User: The target is 3-oxoacyl-[acyl-carrier-protein] reductase FabG: MRFKGKRALVTGAAGGIGKVISQMLRAEGARVAAADRNCDAVDAEVRISGNLLDPAYADALPRTATKALGGLDIIINNAGVITRGPVTETSDQDWALSIGVNVEAPFRICRAGIPLLAEAGGGAIVNIASCWGVHPGPNHAVYCMTKAAIASLTQCMGRDHAHQGIHINAVCPNEVDTPMLRTGFEKRGFDPATAIAELGRTVPLGRVARPEDIADVVLFLASDAARYMCGSLVEVNGGKPVS

The starting design is a 94-residue minibinder: GDYDYDYDDDDEDVTEDDKALYKALEKIFVNAESASEEDIEAWLAEFSALLAANPNKDPKKQRRIVYDLDFEFGDARSPLVQAILARLLRLVNQ

Predicted structure:
Amino acid sequence: MRFKGKRALVTGAAGGIGKVISQMLRAEGARVAAADRNCDAVDAEVRISGNLLDPAYADALPRTATKALGGLDIIINNAGVITRGPVTETSDQDWALSIGVNVEAPFRICRAGIPLLAEAGGGAIVNIASCWGVHPGPNHAVYCMTKAAIASLTQCMGRDHAHQGIHINAVCPNEVDTPMLRTGFEKRGFDPATAIAELGRTVPLGRVARPEDIADVVLFLASDAARYMCGSLVEVNGGKPVS
Amino acid sequence: GDYDYDYDDDDEDVTEDDKALYKALEKIFVNAESASEEDIEAWLAEFSALLAANPNKDPKKQRRIVYDLDFEFGDARSPLVQAILARLLRLVNQ
């Protein structure tokens, strides 16, 4: 059990990857504070429902988790949103949503959380960026920009807080087979299994990632095994964005 | 990309005519590199006809449908696929 006695905050914990991260952390001995808009059904020791667009919620989240868990060792900034379109088709609402959830909220969480991790004698932060934060894709300008921003923030914090015994890194995933992806295909008139297989043919590894493929790397980065990694951006992509 | 997120977006209703556009686009993007020029032209003509027949003309929504399939099945590094994308967007914008 890599995480026996560890206390973790996971944002986006009701969603596909976040749910799996929380389950795997608990299976390895961690206690989890799950944060999401609605955590009623999340299987976690502590559930903190709220909206990351609310600065007061994001600012308070690490301390609320610390109080409820009796300390804090790990922060997983997994919550994110995708917005679509080139710059010229991006509304002010999409801009505010993208910046608020993907950039501002993890910034506020890290700002409040880093002192708490330091008080505990060190710890880990894992940010969920994206392969598109490193290799931007077409017609998703603001999304790509926000994921590049969190990638850069990770590099900065990894350098700046290493001396406090805190290692901070990012995972950069590509497409992941989640219920949301499958439902999205279904709504568009596709058979989800067929569409996922077809999407998998675009991946050099031959398939779309499963949530566990991403969560395994997140857990590694959160563990003491990653203690010498400070500011790393780890692509978990099946070969797709590199070639 | 990755769109596993914890916030509800407003989902636009996907009509049966929209589903026809999605199906036509998937055929184009998935098969473009292995298809003859004649097949590609036929598929583009089919897409154009589906646009003309769609009772809910909304170029913004239709461009998003194109972007969705380019996102999932396109290839930014393929000059052929990029040329096809440009033609699809011109058709939508008419």

Where does it sit?

Reply: The binder's N-terminal loop lies along target R37, G80, V81 and I82. Its first helix meets target R188 and F190, while its third spans polar R84 and E89 and hydrophobic W132, F185 and L199. Every structure and every shift in binding here comes from computation, not measurement. Each design is built on the best so far, the incumbent, and compared with it. Edited positions are the binder's, and the residues they contact are the target's.

User: What about D to L at position 6, Y to I at position 7 and K to R at position 23?

Reply: In the loop, D6 grazes R37, while Y7 rests on R37, N51, V81 and V101 and hydrogen-bonds to the L52 backbone. K23, in helix 1, brushes F190. The design ranks about level, so the incumbent stays. L6 meets M180, I7 meets L97 and R23 remains peripheral. The new hydrophobic contacts may offset the lost tyrosine.

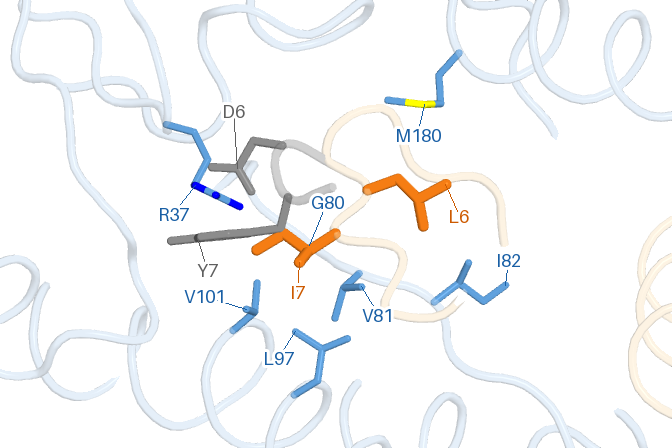
Y to I at position 7 and D to L at position 6, with old side chains gray, new ones orange and target residues, including R37, L97 and M180, blue. Each close-up shows one of several predicted models, with close polar atoms joined by dashes; the description keeps to bonds found in a majority of the models.

User: And R to K at position 77?

Reply: This loop arginine packs against S243 and hydrogen-bonds to its side chain and backbone. The ranking hardly moves, and the edit is dropped. Lysine keeps only the backbone bond, suggesting the other contacts add little.

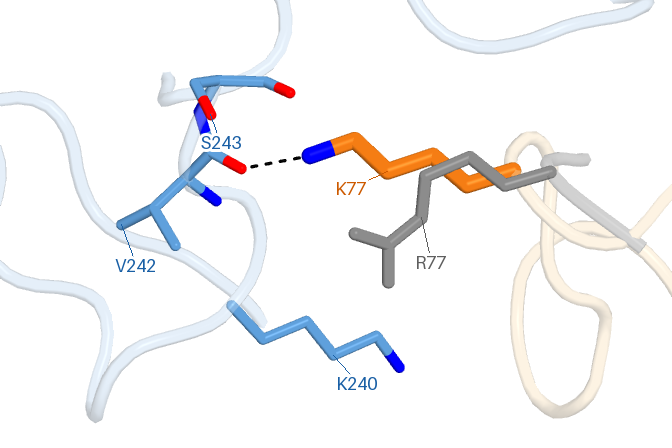
R to K at position 77, beside target K240, V242 and S243.

User: G to H at position 1, D to Q at position 11 and K to D at position 19?

Reply: G1 skims N174 and E175, loop residue D11 has no stable partner, and K19 in helix 1 lies against R188 and G189. This ranks worse. No reliable pose emerges, so the cause is unclear.

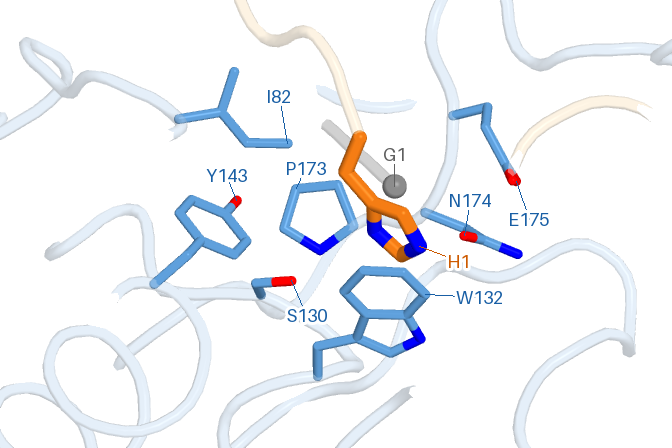
G to H at position 1, near target Y143, N174 and E175.

User: D to Y at position 6?

Reply: D6 only grazes R37. Tyrosine ranks better and enters the incumbent. It finds no consistent partner, and binder Y5 loses its packing on G80, so the contacts do not explain the gain.

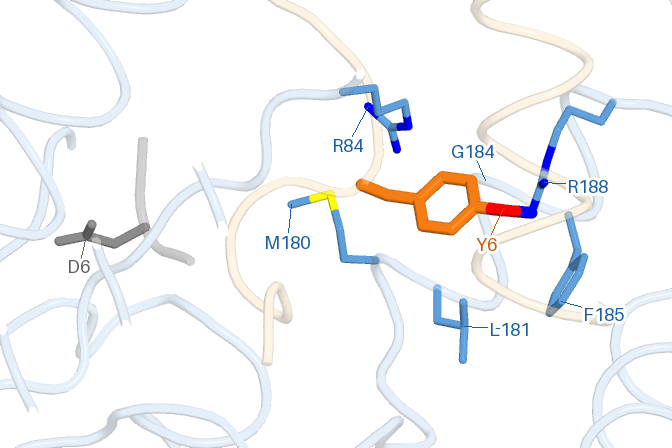
D to Y at position 6, with the old binder overlaid on the new pose near target M180 and F185.

User: Y to D at position 5 with E to H at position 72?

Reply: Y5 lightly touches R37, G80, I82 and M180. E72, in helix 3, rests on F185 and forms a salt bridge with R188. The pair ranks better and is kept. D5 hydrogen-bonds to the G16 and G80 backbones and packs against M180, while H72 retains F185 and hydrogen-bonds to E175. Either a better anchored loop or the new helix contact could be responsible.

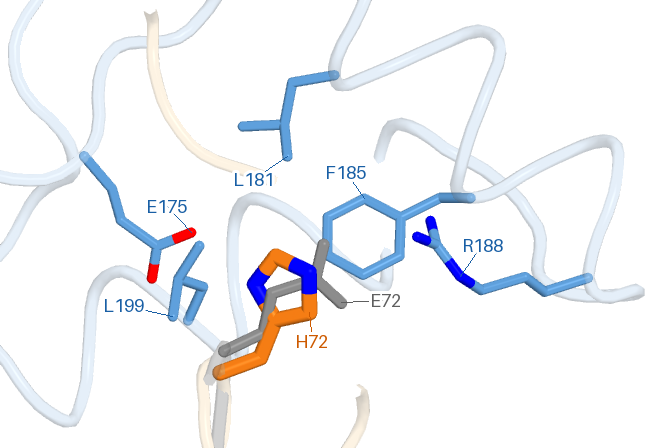
E to H at position 72, among target E175, F185 and R188.

User: D to Q at position 2, D to E at position 4 and Y to F at position 6?

Reply: D2 has only glancing contacts, but D4 hydrogen-bonds to Y143 and pairs with K147. Y6 now nestles among D36, R37, L52, A79 and V101, bonding to the G50, L52 and G80 backbones. The result ranks worse. Q2 has no settled partner, and E4 and F6 merely skim the surface. Aspartate's shorter reach and tyrosine's hydroxyl may both matter.

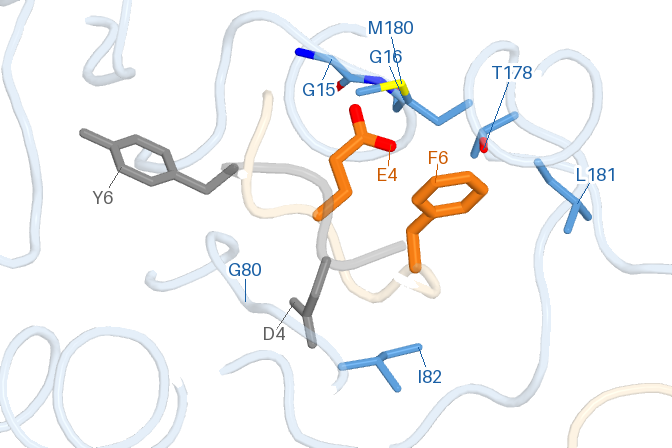
Y to F at position 6 and D to E at position 4, with the old binder overlaid on the new pose near target G80, I82 and M180.

User: D to N at position 8, R to E at position 63 and Y to E at position 67?

Reply: Loop residue D8 touches M180. In helix 3, R63 forms a salt bridge with E89, while Y67 hydrogen-bonds to E89 and covers G85, P86 and N139. This design ranks far worse. N8 and E67 make scant contact, E63 sits near E89, and binder Y6 loses its bonds to G50 and L52. Charge repulsion and lost aromatic packing probably contribute.

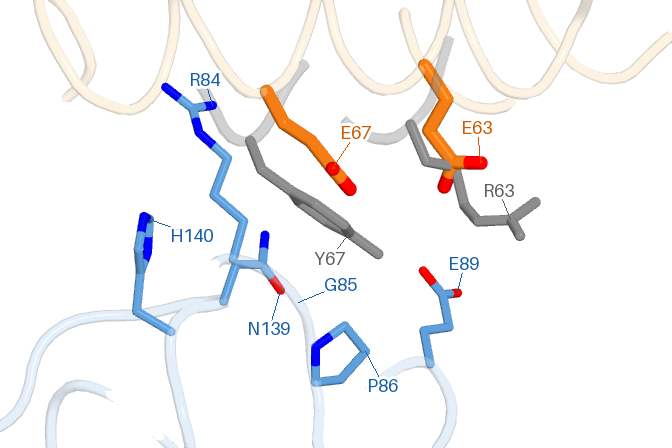
Y to E at position 67 and R to E at position 63, facing target P86, E89 and N139.

User: Y to I at position 3, Y to Q at position 6 and Y to D at position 22?

Reply: Y3 lies on S130, P173 and V176, Y6 occupies its niche by L52, and Y22 in helix 1 covers R188 and F190. The ranking is far worse, with no dependable pose. Removing so much aromatic surface plausibly hurts, though no single edit can be blamed.

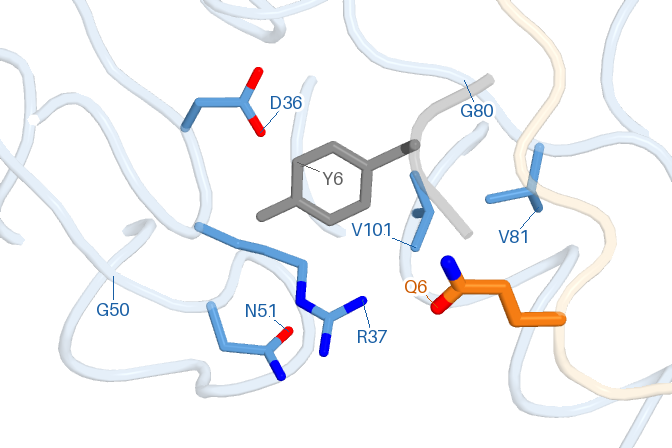
Y to Q at position 6, overlaid on the earlier pose near target R37, G50 and V101.

User: D to V at position 68?

Reply: D68, in helix 3, forms salt bridges with R84 and R188. Valine ranks far worse, and the binder cannot be placed with confidence. The lost charge pairing may matter in this particular sequence, but there is no pose to confirm it.

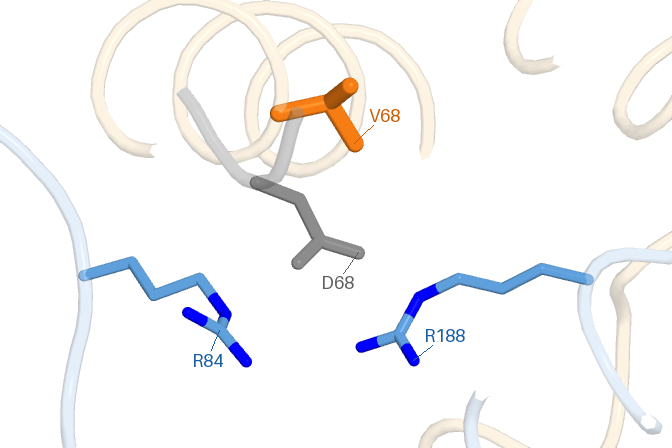
D to V at position 68, overlaid on the earlier pose beside target R84 and R188.

User: R to Y at position 77?

Reply: R77 currently rests on S243. The design ranks about the same and is set aside. Y77 packs against P241, and binder D2 gains a hydrogen bond to S130. Position 77 seems tolerant.

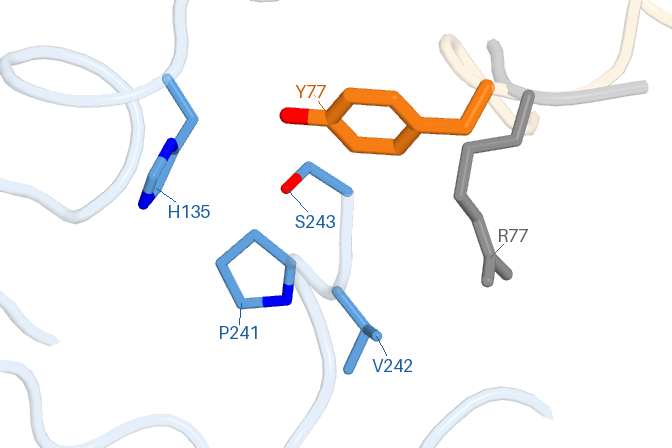
R to Y at position 77, near target P241 and S243.

User: E to F at position 26?

Reply: E26, in helix 1, leans on F190. Phenylalanine ranks better and is carried forward. It contacts both F190 and E198, although binder K19 loses its packing on R188. An uncharged, hydrophobic side chain probably suits a spot between an aromatic ring and an acid.

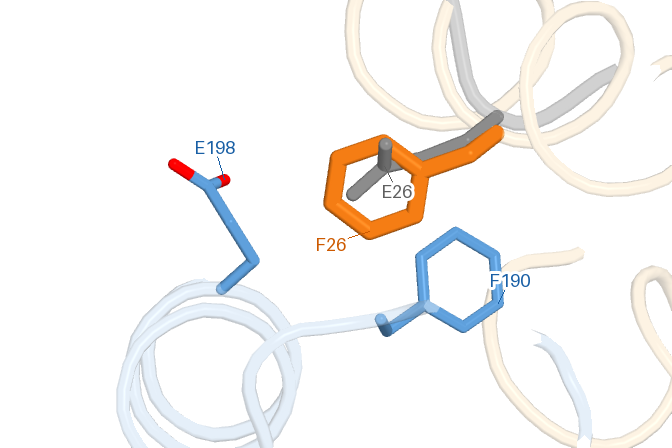
E to F at position 26, beside target F190 and E198.

User: L to F at position 85?

Reply: L85, in helix 4, sits against P138. This one ranks worse. F85 meets N139 instead, so the larger ring may fit less well against the proline.

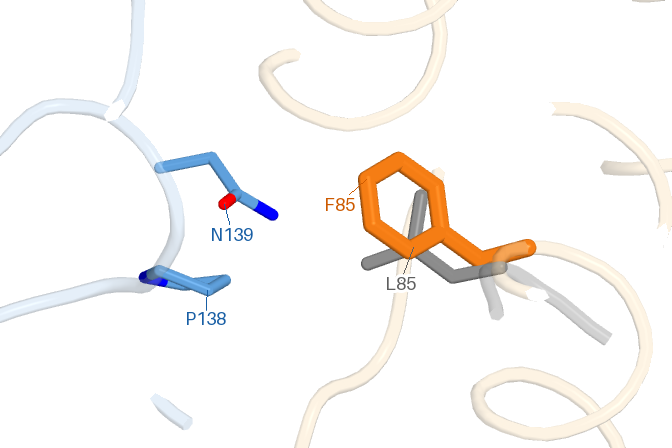
L to F at position 85, by target P138 and N139.

User: D to T at position 10?

Reply: Loop residue D10 has no lasting contact. The ranking is essentially unchanged, and the incumbent stands. T10 just reaches K187, while binder D8 and A76 gain packing on M180 and P138, apparently to little effect.

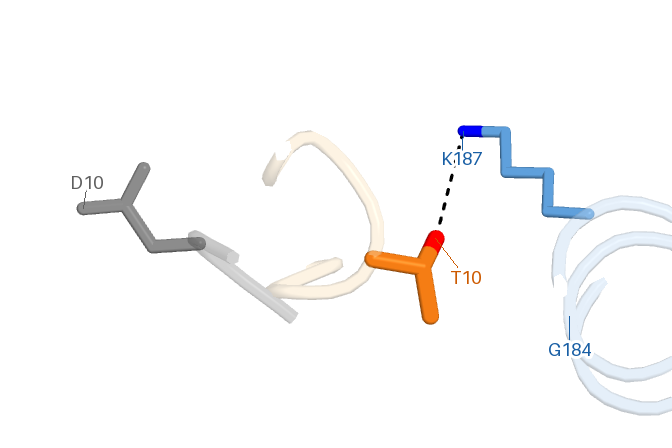
D to T at position 10, with the old binder overlaid on the new pose near target G184 and K187.

User: D to E at position 2, K to S at position 19 and L to T at position 85?

Reply: D2 hydrogen-bonds to S130 and Y143, K19 touches G189, and L85 touches P138. Together the edits rank far worse. E2 pairs with K147 and S19 bonds to the R188 backbone, but T85 holds no steady contact. The new polar contacts seemingly cannot replace those lost.

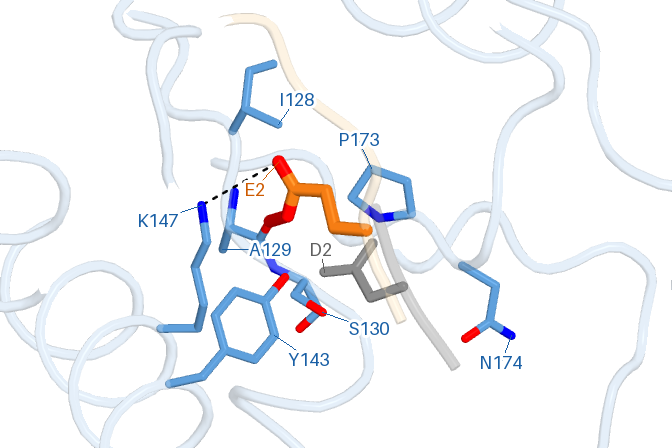
D to E at position 2, among target S130, Y143 and K147.

User: G to T at position 1, Y to W at position 3 and D to W at position 70?

Reply: G1's backbone bonds to E175, Y3 lies along T178, M180 and L181, and D70 in helix 3 brushes P138. The design ranks far worse. The pose shifts, with T1 disengaged, W3 on I82 and W70 on P138, and binder D2 loses Y143. The added bulk may not fit the earlier arrangement.

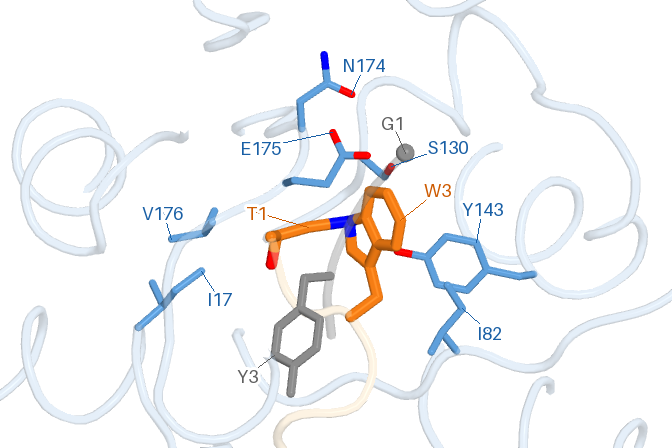
Y to W at position 3 and G to T at position 1, near target I82, Y143 and E175.

User: Y to I at position 22 with L to P at position 89?

Reply: Y22 covers R188 and F190, while L89 in helix 4 grazes N139. This ranks far worse and yields no trustworthy pose. Proline may disrupt the helix, and isoleucine may be a poor substitute for the ring.

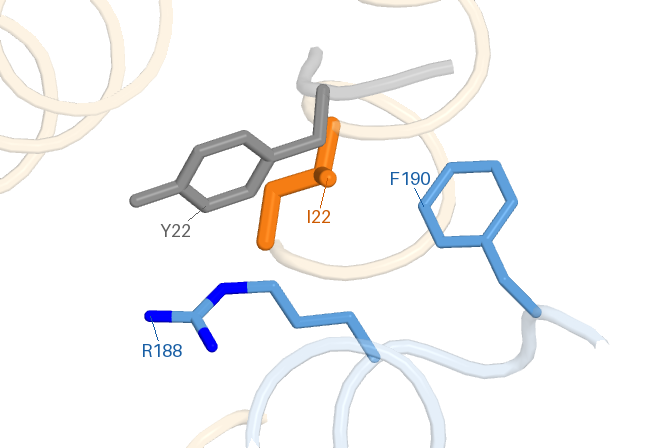
Y to I at position 22, beside target R188 and F190.

User: F to M at position 26, D to V at position 68 and R to Y at position 77?

Reply: F26 contacts F190 and E198, D68 pairs with R84 and R188, and R77 touches S243. The combination ranks better and becomes the incumbent. M26 adds A195, V68 packs against both arginines, and Y77 rests on S243. Binder G1 also gains a bond to W132, and binder Y3 gains I17 and P173. Valine alone ranks far worse in an earlier incumbent, so its effect appears to depend on the surrounding sequence.

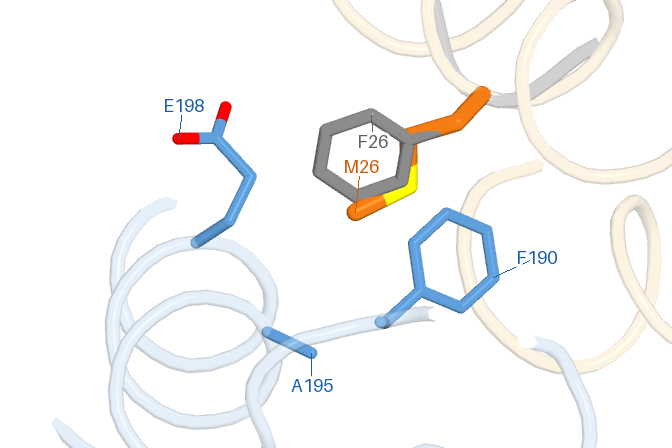
F to M at position 26, by target F190, A195 and E198.

User: D to E at position 9, E to G at position 12 and M to F at position 26?

Reply: In the loop, D9 touches I82 and bonds to the T83 backbone, while E12 has no regular partner. M26 contacts F190, A195 and E198. The ranking is better, and all three edits stay. E9 keeps I82 and forms salt bridges with R84 and R188, G12 remains free, and F26 meets F190 and E198. The longer acid may restore the pairing once supplied by binder D68, though contacts at the binder's tip also rearrange.

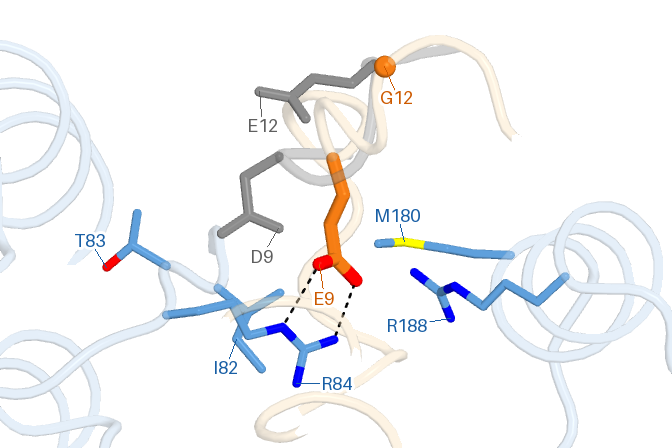
D to E at position 9 and E to G at position 12, near target I82, R84 and R188.

User: Which design is best overall?

Reply: This last one, which ranks far better than the start and has a confidently predicted interface: GDYDDYYDEDDGDVTEDDKALYKALFKIFVNAESASEEDIEAWLAEFSALLAANPNKDPKKQRRIVYVLDFHFGDAYSPLVQAILARLLRLVNQ

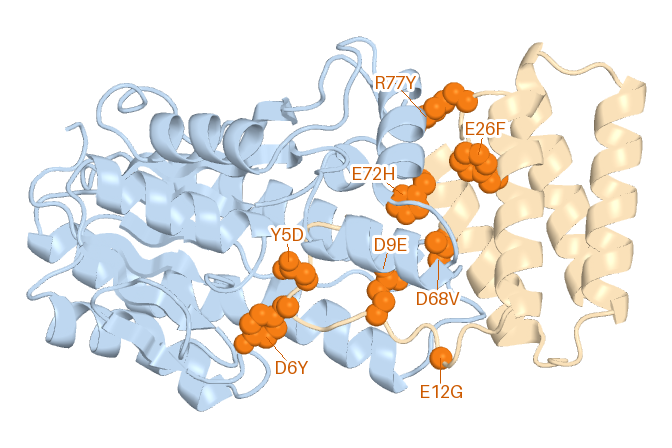
The final complex, with the target pale blue, the binder pale orange and side chains that differ from the start as orange spheres.

User: What does this target want from a binder?

Reply: The predictions favor a loop of tyrosines and short acids: binder Y3 by P173, D4 by Y143 and K147, D5 by G16, and Y6 by L52. They also favor an acid within reach of target R84 and R188, supplied here by binder E9.

On the helices, they favor hydrophobic packing from binder Y22 and F26 on F190, and L85 on P138. Binder R63 and Y67 complement target E89, and binder H72 bonds to E175. Binder F71 and F73 cover hydrophobic patches, though no edit tests them. Single edits support Y6, F26 and L85, while most other preferences are inferred from combinations. Positions 10 and 77 look tolerant.

The predictions argue against acids facing target E89, extra bulk at the binder's tip, stripping several interface tyrosines at once, and proline in helix 4.